Engineer: A histidine that carries a phosphoryl group marks this site on the target, a bacterial HPr family phosphocarrier protein.

The target sequence is: MPRARVTIQRGAGLHARPAAEFVKLANRFTASTKVRLNGRQADAKSILGILGLGANGGAEVELEVEGEDAEPALAALRDFLETPTE

The starting minibinder, 84 residues long, is: GIKILQYIPQGKQEAAEFEVEDGKKYVLIREEDGVYLLDAETLNELLVVVFDKSKLSKYPNSIEADENLSIKEIFKIALKKVQQ

Computed backbone of the complex, before any changes:
């Protein structure tokens, strides 16, 4: 079961538009992904779950991916979070 | 009617998932600069609600609303616009 600890390099973190884009990316994979922050977790395919994490830029999250395409899913989601953006 | 399926108050951020009578679902995300209405299934942005008329030209599909309205009140206005 692939896991990664990722520091969010996006300045806006995972709110509004970045959260929507992250969830859309997760939906491209059949794998399920859990995102954990400060003892809370959310399904990467749940926009309200992701928004509820309150993940700001610089936050460290854990991604845990399970499924047939888990490795490419983890790679894509990690890359999204680690790509610095405005 | 309009049913709120989930609601998240998070500091200055507020979000909710709404279901309308035909079963279609929407997500509304309130940020400091405005409110974003999304299709709940595709997560595509359908409309932006701004609180300052000068911001209307910033978005290709936007309307102005009173920033003092509740998220449900803003949703009703935004839904009416999207269904036109």
């Amino acid at each position: 079961m692939p896991r990664a600890r990722v520091t969010i390099q996006r300045g806006a973190g995972l709110h509004a538009r970045p959260a929507a884009e992250f969830v859309k990316l997760a939906n491209r994979f059949t794998a399920s992904t859990k995102v954990r922050l400060n003892g809370r977790q959310a399904d990467a395919k749940s926009i309200l779950g992701i928004l509820g994490l309150g993940a700001n830029g610089g936050a460290e999250v854990e991604l845990e991916v399970e499924g047939e395409d888990a490795e490419p899913a983890l790679a894509a989601l990690r890359d999204f979070l680690e790509t610095p953006t405005e | 009617g309009i049913k709120i399926l989930q609601y998240i108050p998070q500091g200055k951020q507020e979000a909710a998932e709404f279901e309308v009578e035909d079963g279609k679902k929407y997500v509304l995300i309130r940020e400091e600069d405005g409110v974003y209405l999304l299709d709940a299934e595709t997560l595509n942005e359908l409309l932006v609600v701004v609180f300052d008329k000068s911001k209307l030209s910033k978005y290709p599909n936007s309307i102005e609303a009173d920033e003092n309205l509740s998220i449900k009140e803003i949703f009703k206005i935004a839904l009416k616009k999207v269904q036109q």

Analyst: All structures, and all verdicts on stronger, weaker or unchanged binding, come from computation rather than measurement. Each variant alters the baseline, the best binder so far, and is compared with it.

Engineer: Binder loop residue Leu43 rests against the target's Val23, Lys24 and Ile47. What does L43W do?

Analyst: It comes out behind in the prediction. Tryptophan keeps those partners and adds target Ala20, but binder Ile8 loses target Gly52. The bulky ring may disturb the fit.

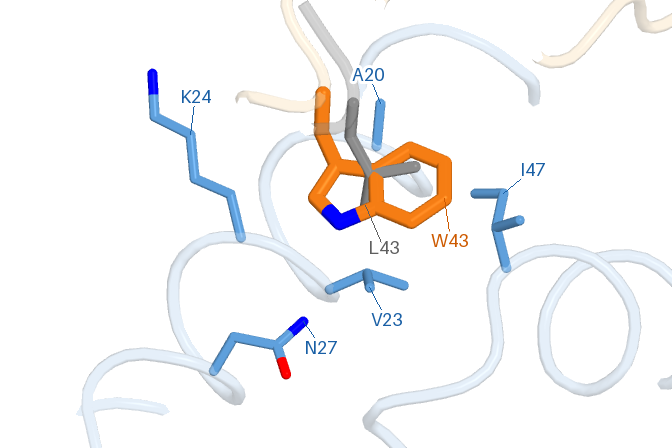
L43W beside target Ala20, Val23, Lys24 and Ile47, with the old side chain gray, the new orange and target residues blue. Throughout, dashed lines are the polar contacts of just the one model drawn; a bond that most other predictions lack is treated as absent in the text.

Engineer: And Q6V+E31S+Y36Q? Gln6 touches target Leu48, Glu31 hydrogen-bonds to target Ala16's backbone, and Tyr36 covers Ala16 and Arg17.

Analyst: This variant falls behind. Val6 keeps Leu48 and Gln36 bonds to Arg17's backbone, but neither Ser31 nor Gln36 holds Ala16. Uncovering that alanine may be the cost.

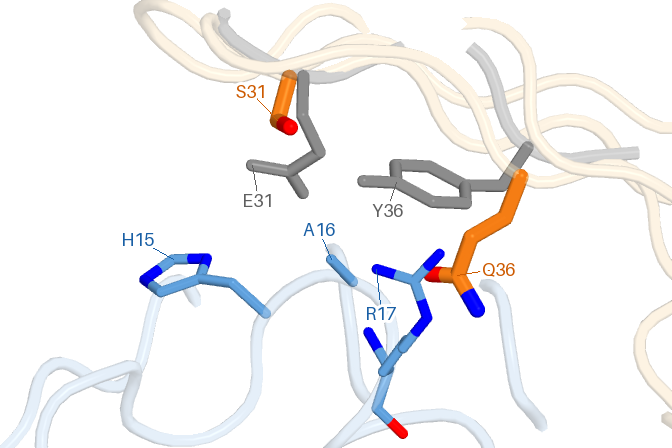
Y36Q and E31S near target His15, Ala16 and Arg17.

Engineer: What about I8Y+Y36M+N44H? Ile8 meets target Leu48 and Gly52, Tyr36 covers Ala16 and Arg17, and Asn44 hydrogen-bonds to target Lys24.

Analyst: The prediction puts it behind. Met36 keeps both partners, Tyr8 trades Leu48 for target Leu51, and His44 only grazes Lys24. The lost hydrogen bond may contribute.

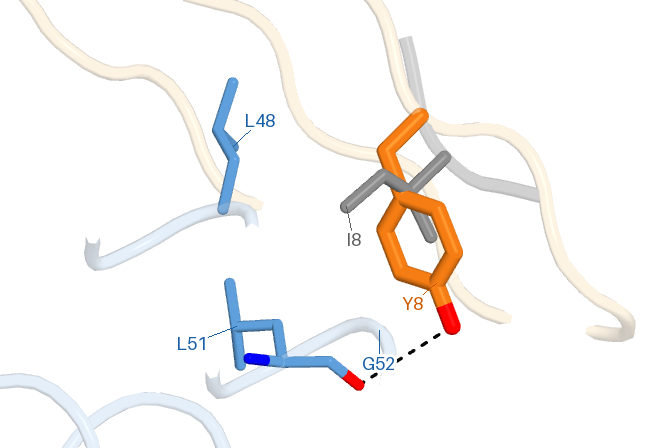
I8Y with target Leu48, Leu51 and Gly52.

Engineer: Gln13, on the binder's second strand, just brushes target His15. How does Q13R fare?

Analyst: It comes out ahead and becomes the baseline. Arg13 lies against His15 and hydrogen-bonds to it, while binder Gln10 gains a bond to target Leu51's backbone. These polar links plausibly help.

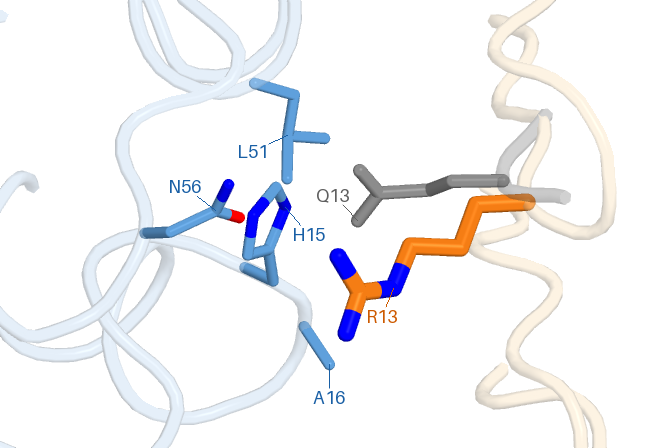
Q13R among target His15, Ala16, Leu51 and Asn56.

Engineer: Take R13E+I29M+Y59V. Arg13 holds His15, Ile29 touches target Ala16 and Leu51, and Tyr59 leans on target Arg17.

Analyst: It comes out about level, so the baseline stays. Glu13 and Met29 keep their predecessors' contacts, while Val59 leaves Arg17 and Gln10 loses its bond. His15 appears to accept partners of either charge.

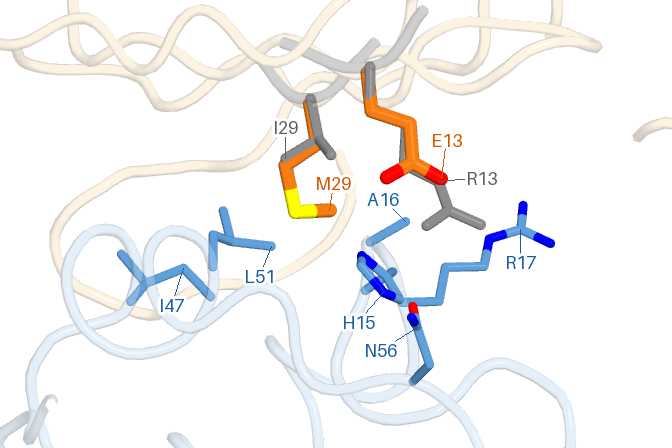
I29M and R13E near target His15, Ala16 and Leu51.

Engineer: And I8V+L38V+N44P? Ile8 meets target Leu48 and Gly52, Leu38 skims target Ala20, and Asn44 bonds to Lys24.

Analyst: That lands far behind. Val8 loses Gly52, Val38 and Pro44 make no lasting contact, and binder Tyr36 and Tyr59 leave Arg17. Proline may also distort the loop, though the effects cannot be separated.

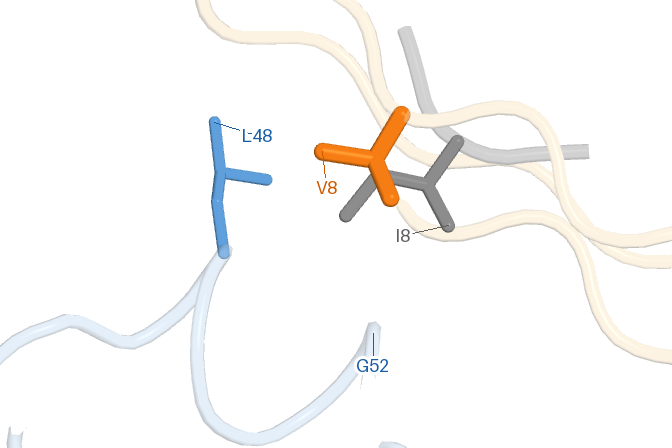
I8V beside target Leu48 and Gly52.

Engineer: What of I29L+N44M+Y59S? Ile29 sits on target Ala16 and Leu51, Asn44 bonds to Lys24, and Tyr59 touches Arg17.

Analyst: It comes out behind. Leu29 keeps both partners, but Met44 and Ser59 lose theirs. Methionine cannot replace the amide's hydrogen bond, a possible cause.

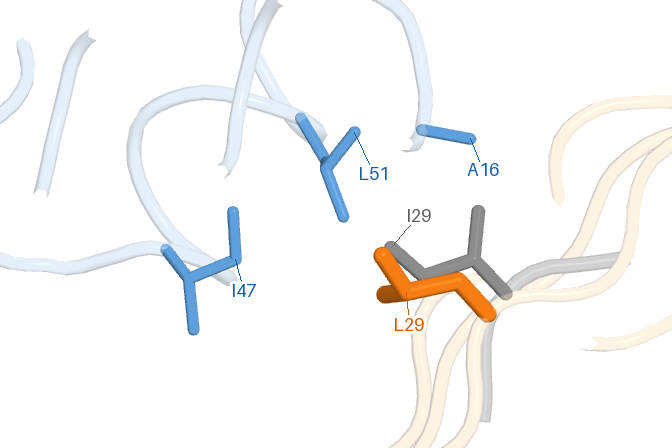
I29L with target Ala16, Ile47 and Leu51.

Engineer: In V27Y+D39F+K58D, Val27 scarcely reaches target Ile47 and Leu48, while Asp39 and Lys58 have no stable target partner. What happens?

Analyst: The variant comes out ahead, and all three substitutions carry forward. Tyr27 settles on Ile47 and Phe39 on target Ala20, while Asp58 stays unengaged. Binder Ile8 gains Leu51, and Arg13 gains target Gly54 and a bond to Asn56. Covering nonpolar helix surface with rings probably outweighs the losses: the bonds from binder Gln10 and Glu31 to the target backbone, and Tyr36's contact with Ala16.

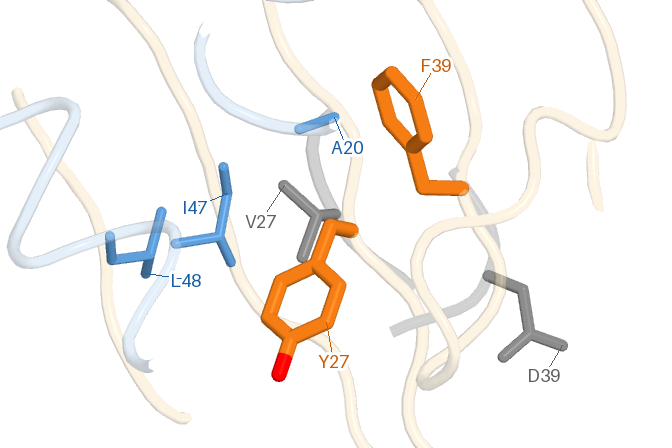
V27Y and D39F near target Ala20, Ile47 and Leu48.

Engineer: Binder Ala15, on the second strand, lightly touches target Leu48 and Leu51. What does A15F do?

Analyst: It drops far behind in the prediction. Phe15 engages both leucines, but the binder shifts and its Ile8 loses them. The ring seems to crowd Ile8 out in this setting.

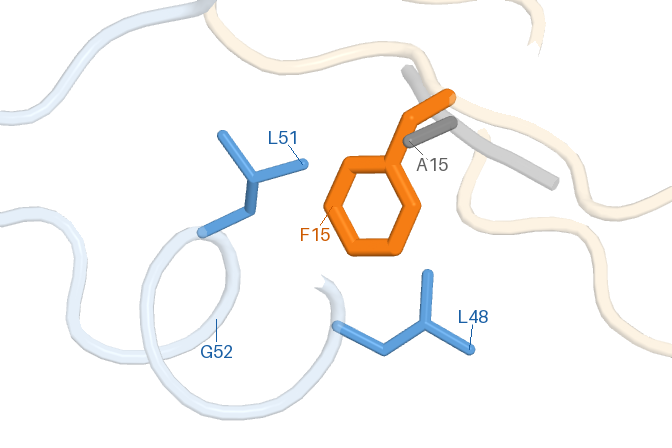
A15F beside target Leu48, Leu51 and Gly52.

Engineer: And Y27F+E45D+Y59D? Tyr27 rests on target Ile47, and Glu45 forms a salt bridge with target Arg17, which Tyr59 now only grazes.

Analyst: This comes out far behind. Phe27 adds Leu48 and Asp45 keeps the bridge, but Asp59 disengages, Ile8 loses Leu51, and Arg13 loses Gly54 and Asn56. The shorter acid might pull the binder out of place, but no substitution is isolated.

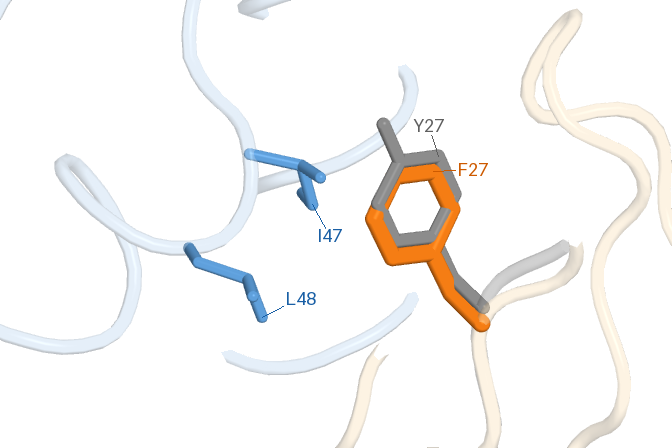
Y27F with target Ile47 and Leu48.

Engineer: How about I8V+E17D+E31Q? Ile8 touches target Leu48 and Leu51, binder Glu17 brushes Leu48, and Glu31 meets target Ala16.

Analyst: The prediction places it far behind. Asp17 contacts Leu48 and Gln31 keeps Ala16, while Val8 loses Leu51. Both Val8 variants fare badly, hinting that valine is too short, though the contacts hardly explain so large a drop.

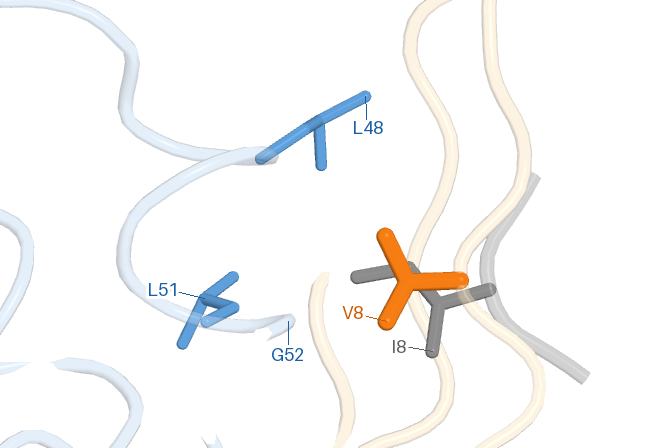
I8V near target Leu48, Leu51 and Gly52.

Engineer: Leu37, on the binder's fourth strand, lies against target Arg17. What about L37F?

Analyst: It is roughly even, so the baseline is unchanged. Phe37 adds target Ala16. Binder Gln10 bonds to Gly52's backbone, Tyr27 reaches Leu48 and Glu31 reaches His15, while Arg13 loses Gly54. Why the gains bring no advantage is unclear.

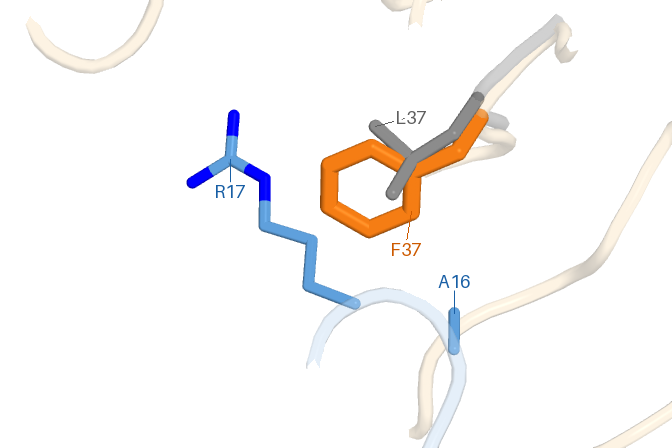
L37F beside target Ala16 and Arg17.

Engineer: Binder loop residue Glu45 has that salt bridge to target Arg17. What does E45R give?

Analyst: A variant far behind the baseline. Arg45 puts a positive charge beside Arg17, so repulsion likely replaces attraction.

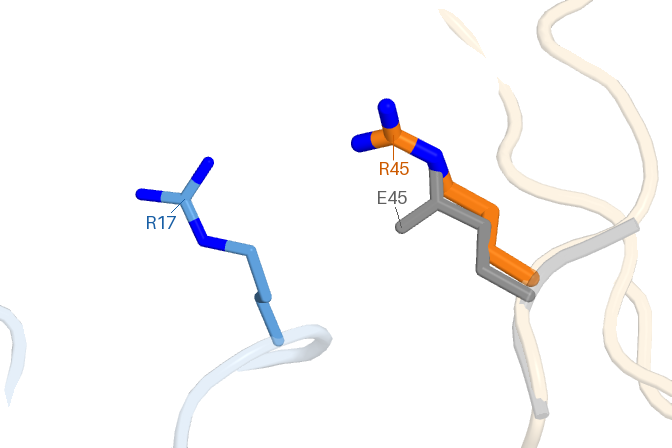
E45R with target Arg17.

Engineer: And E45F, replacing the same bridging glutamate?

Analyst: It comes out behind, with the ring hardly reaching Arg17. Removing the negative charge apparently hurts, and reversing it hurts more.

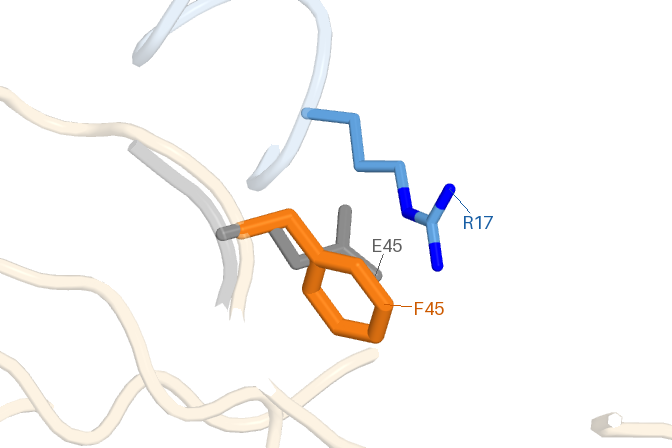
E45F with target Arg17.

Engineer: Consider A15F+L37F+S62A. Ala15 skims target Leu48 and Leu51, Leu37 touches Arg17, and Ser62 has no lasting target contact.

Analyst: It comes out ahead and becomes the baseline. Phe15 now rests only on Leu51, Phe37 covers Ala16 and Arg17, and Ala62 stays unengaged. Binder Ile8 loses Leu51 but keeps Leu48, Gln10 bonds to Gly52's backbone, and Arg13 leaves His15 for Leu51's backbone. Alone, A15F is far behind and L37F level, so the substitutions seem to depend on one another. The contacts do not reveal Ala62's role.

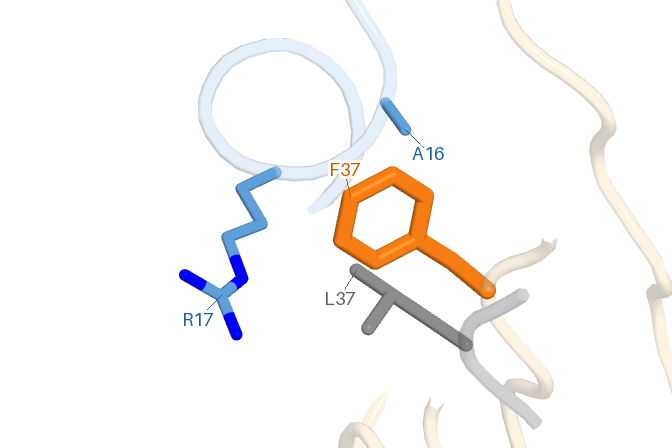
L37F near target Ala16 and Arg17.

Engineer: With Phe37 on target Ala16 and Arg17, what does F37Y do?

Analyst: It falls behind. Tyr37 keeps both partners, but binder Ile29 loses Ala16. The added hydroxyl may disturb neighboring packing.

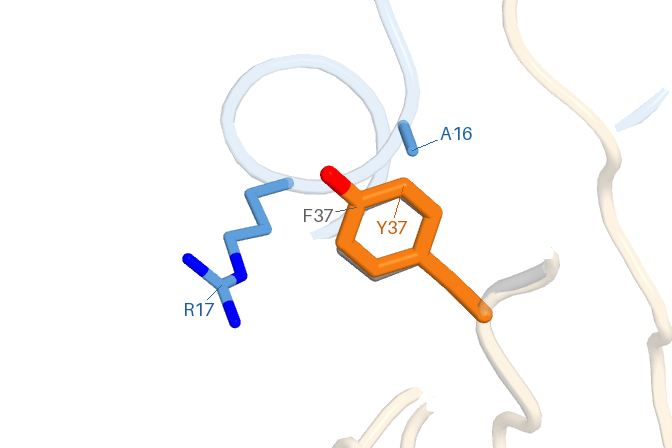
F37Y beside target Ala16 and Arg17.

Engineer: Which design is best overall?

Analyst: The one carrying Q13R+A15F+V27Y+L37F+D39F+K58D+S62A. It comes out far ahead of the start in the prediction, with a confidently modelled interface.

Its sequence is: GIKILQYIPQGKREFAEFEVEDGKKYYLIREEDGVYFLFAETLNELLVVVFDKSKLSDYPNAIEADENLSIKEIFKIALKKVQQ

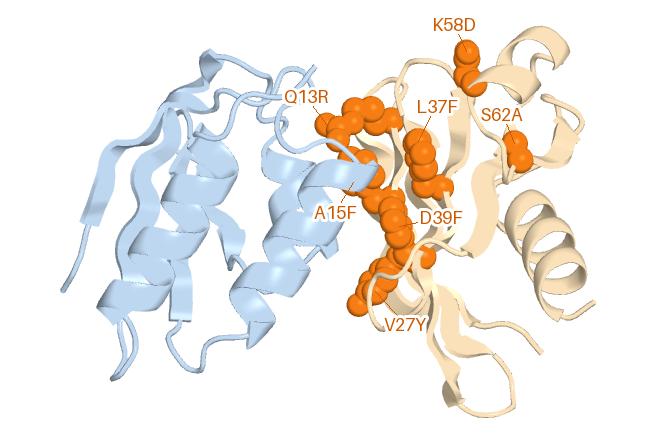
The final complex, with the target pale blue, the binder pale orange and side chains that differ from the start as orange spheres.

Engineer: So what does this target want from a binder?

Analyst: The predictions favor nonpolar cover for its helices. Binder Ile8, Phe15, Tyr27 and Ile29 cover target Ile47, Leu48 and Leu51. The binder's Phe37 and Phe39 rings cover target Ala16, Arg17 and Ala20, and its Leu43 meets target Val23, Lys24 and Ile47. Those aromatic residues arrive in groups, so individual credit is uncertain.

Around that patch, the clearest preference is for glutamate at binder position 45, facing target Arg17. Hydrogen bonds also appear useful, from binder Asn44 to target Lys24 and from binder Gln10 and Arg13 to the target backbone.

On the binder, the predictions argue against a positive charge or phenylalanine at 45, tryptophan at 43, tyrosine at 37, and Phe15 without its accompanying substitutions. Less certainly, they disfavor shortening Ile8 or replacing Asn44.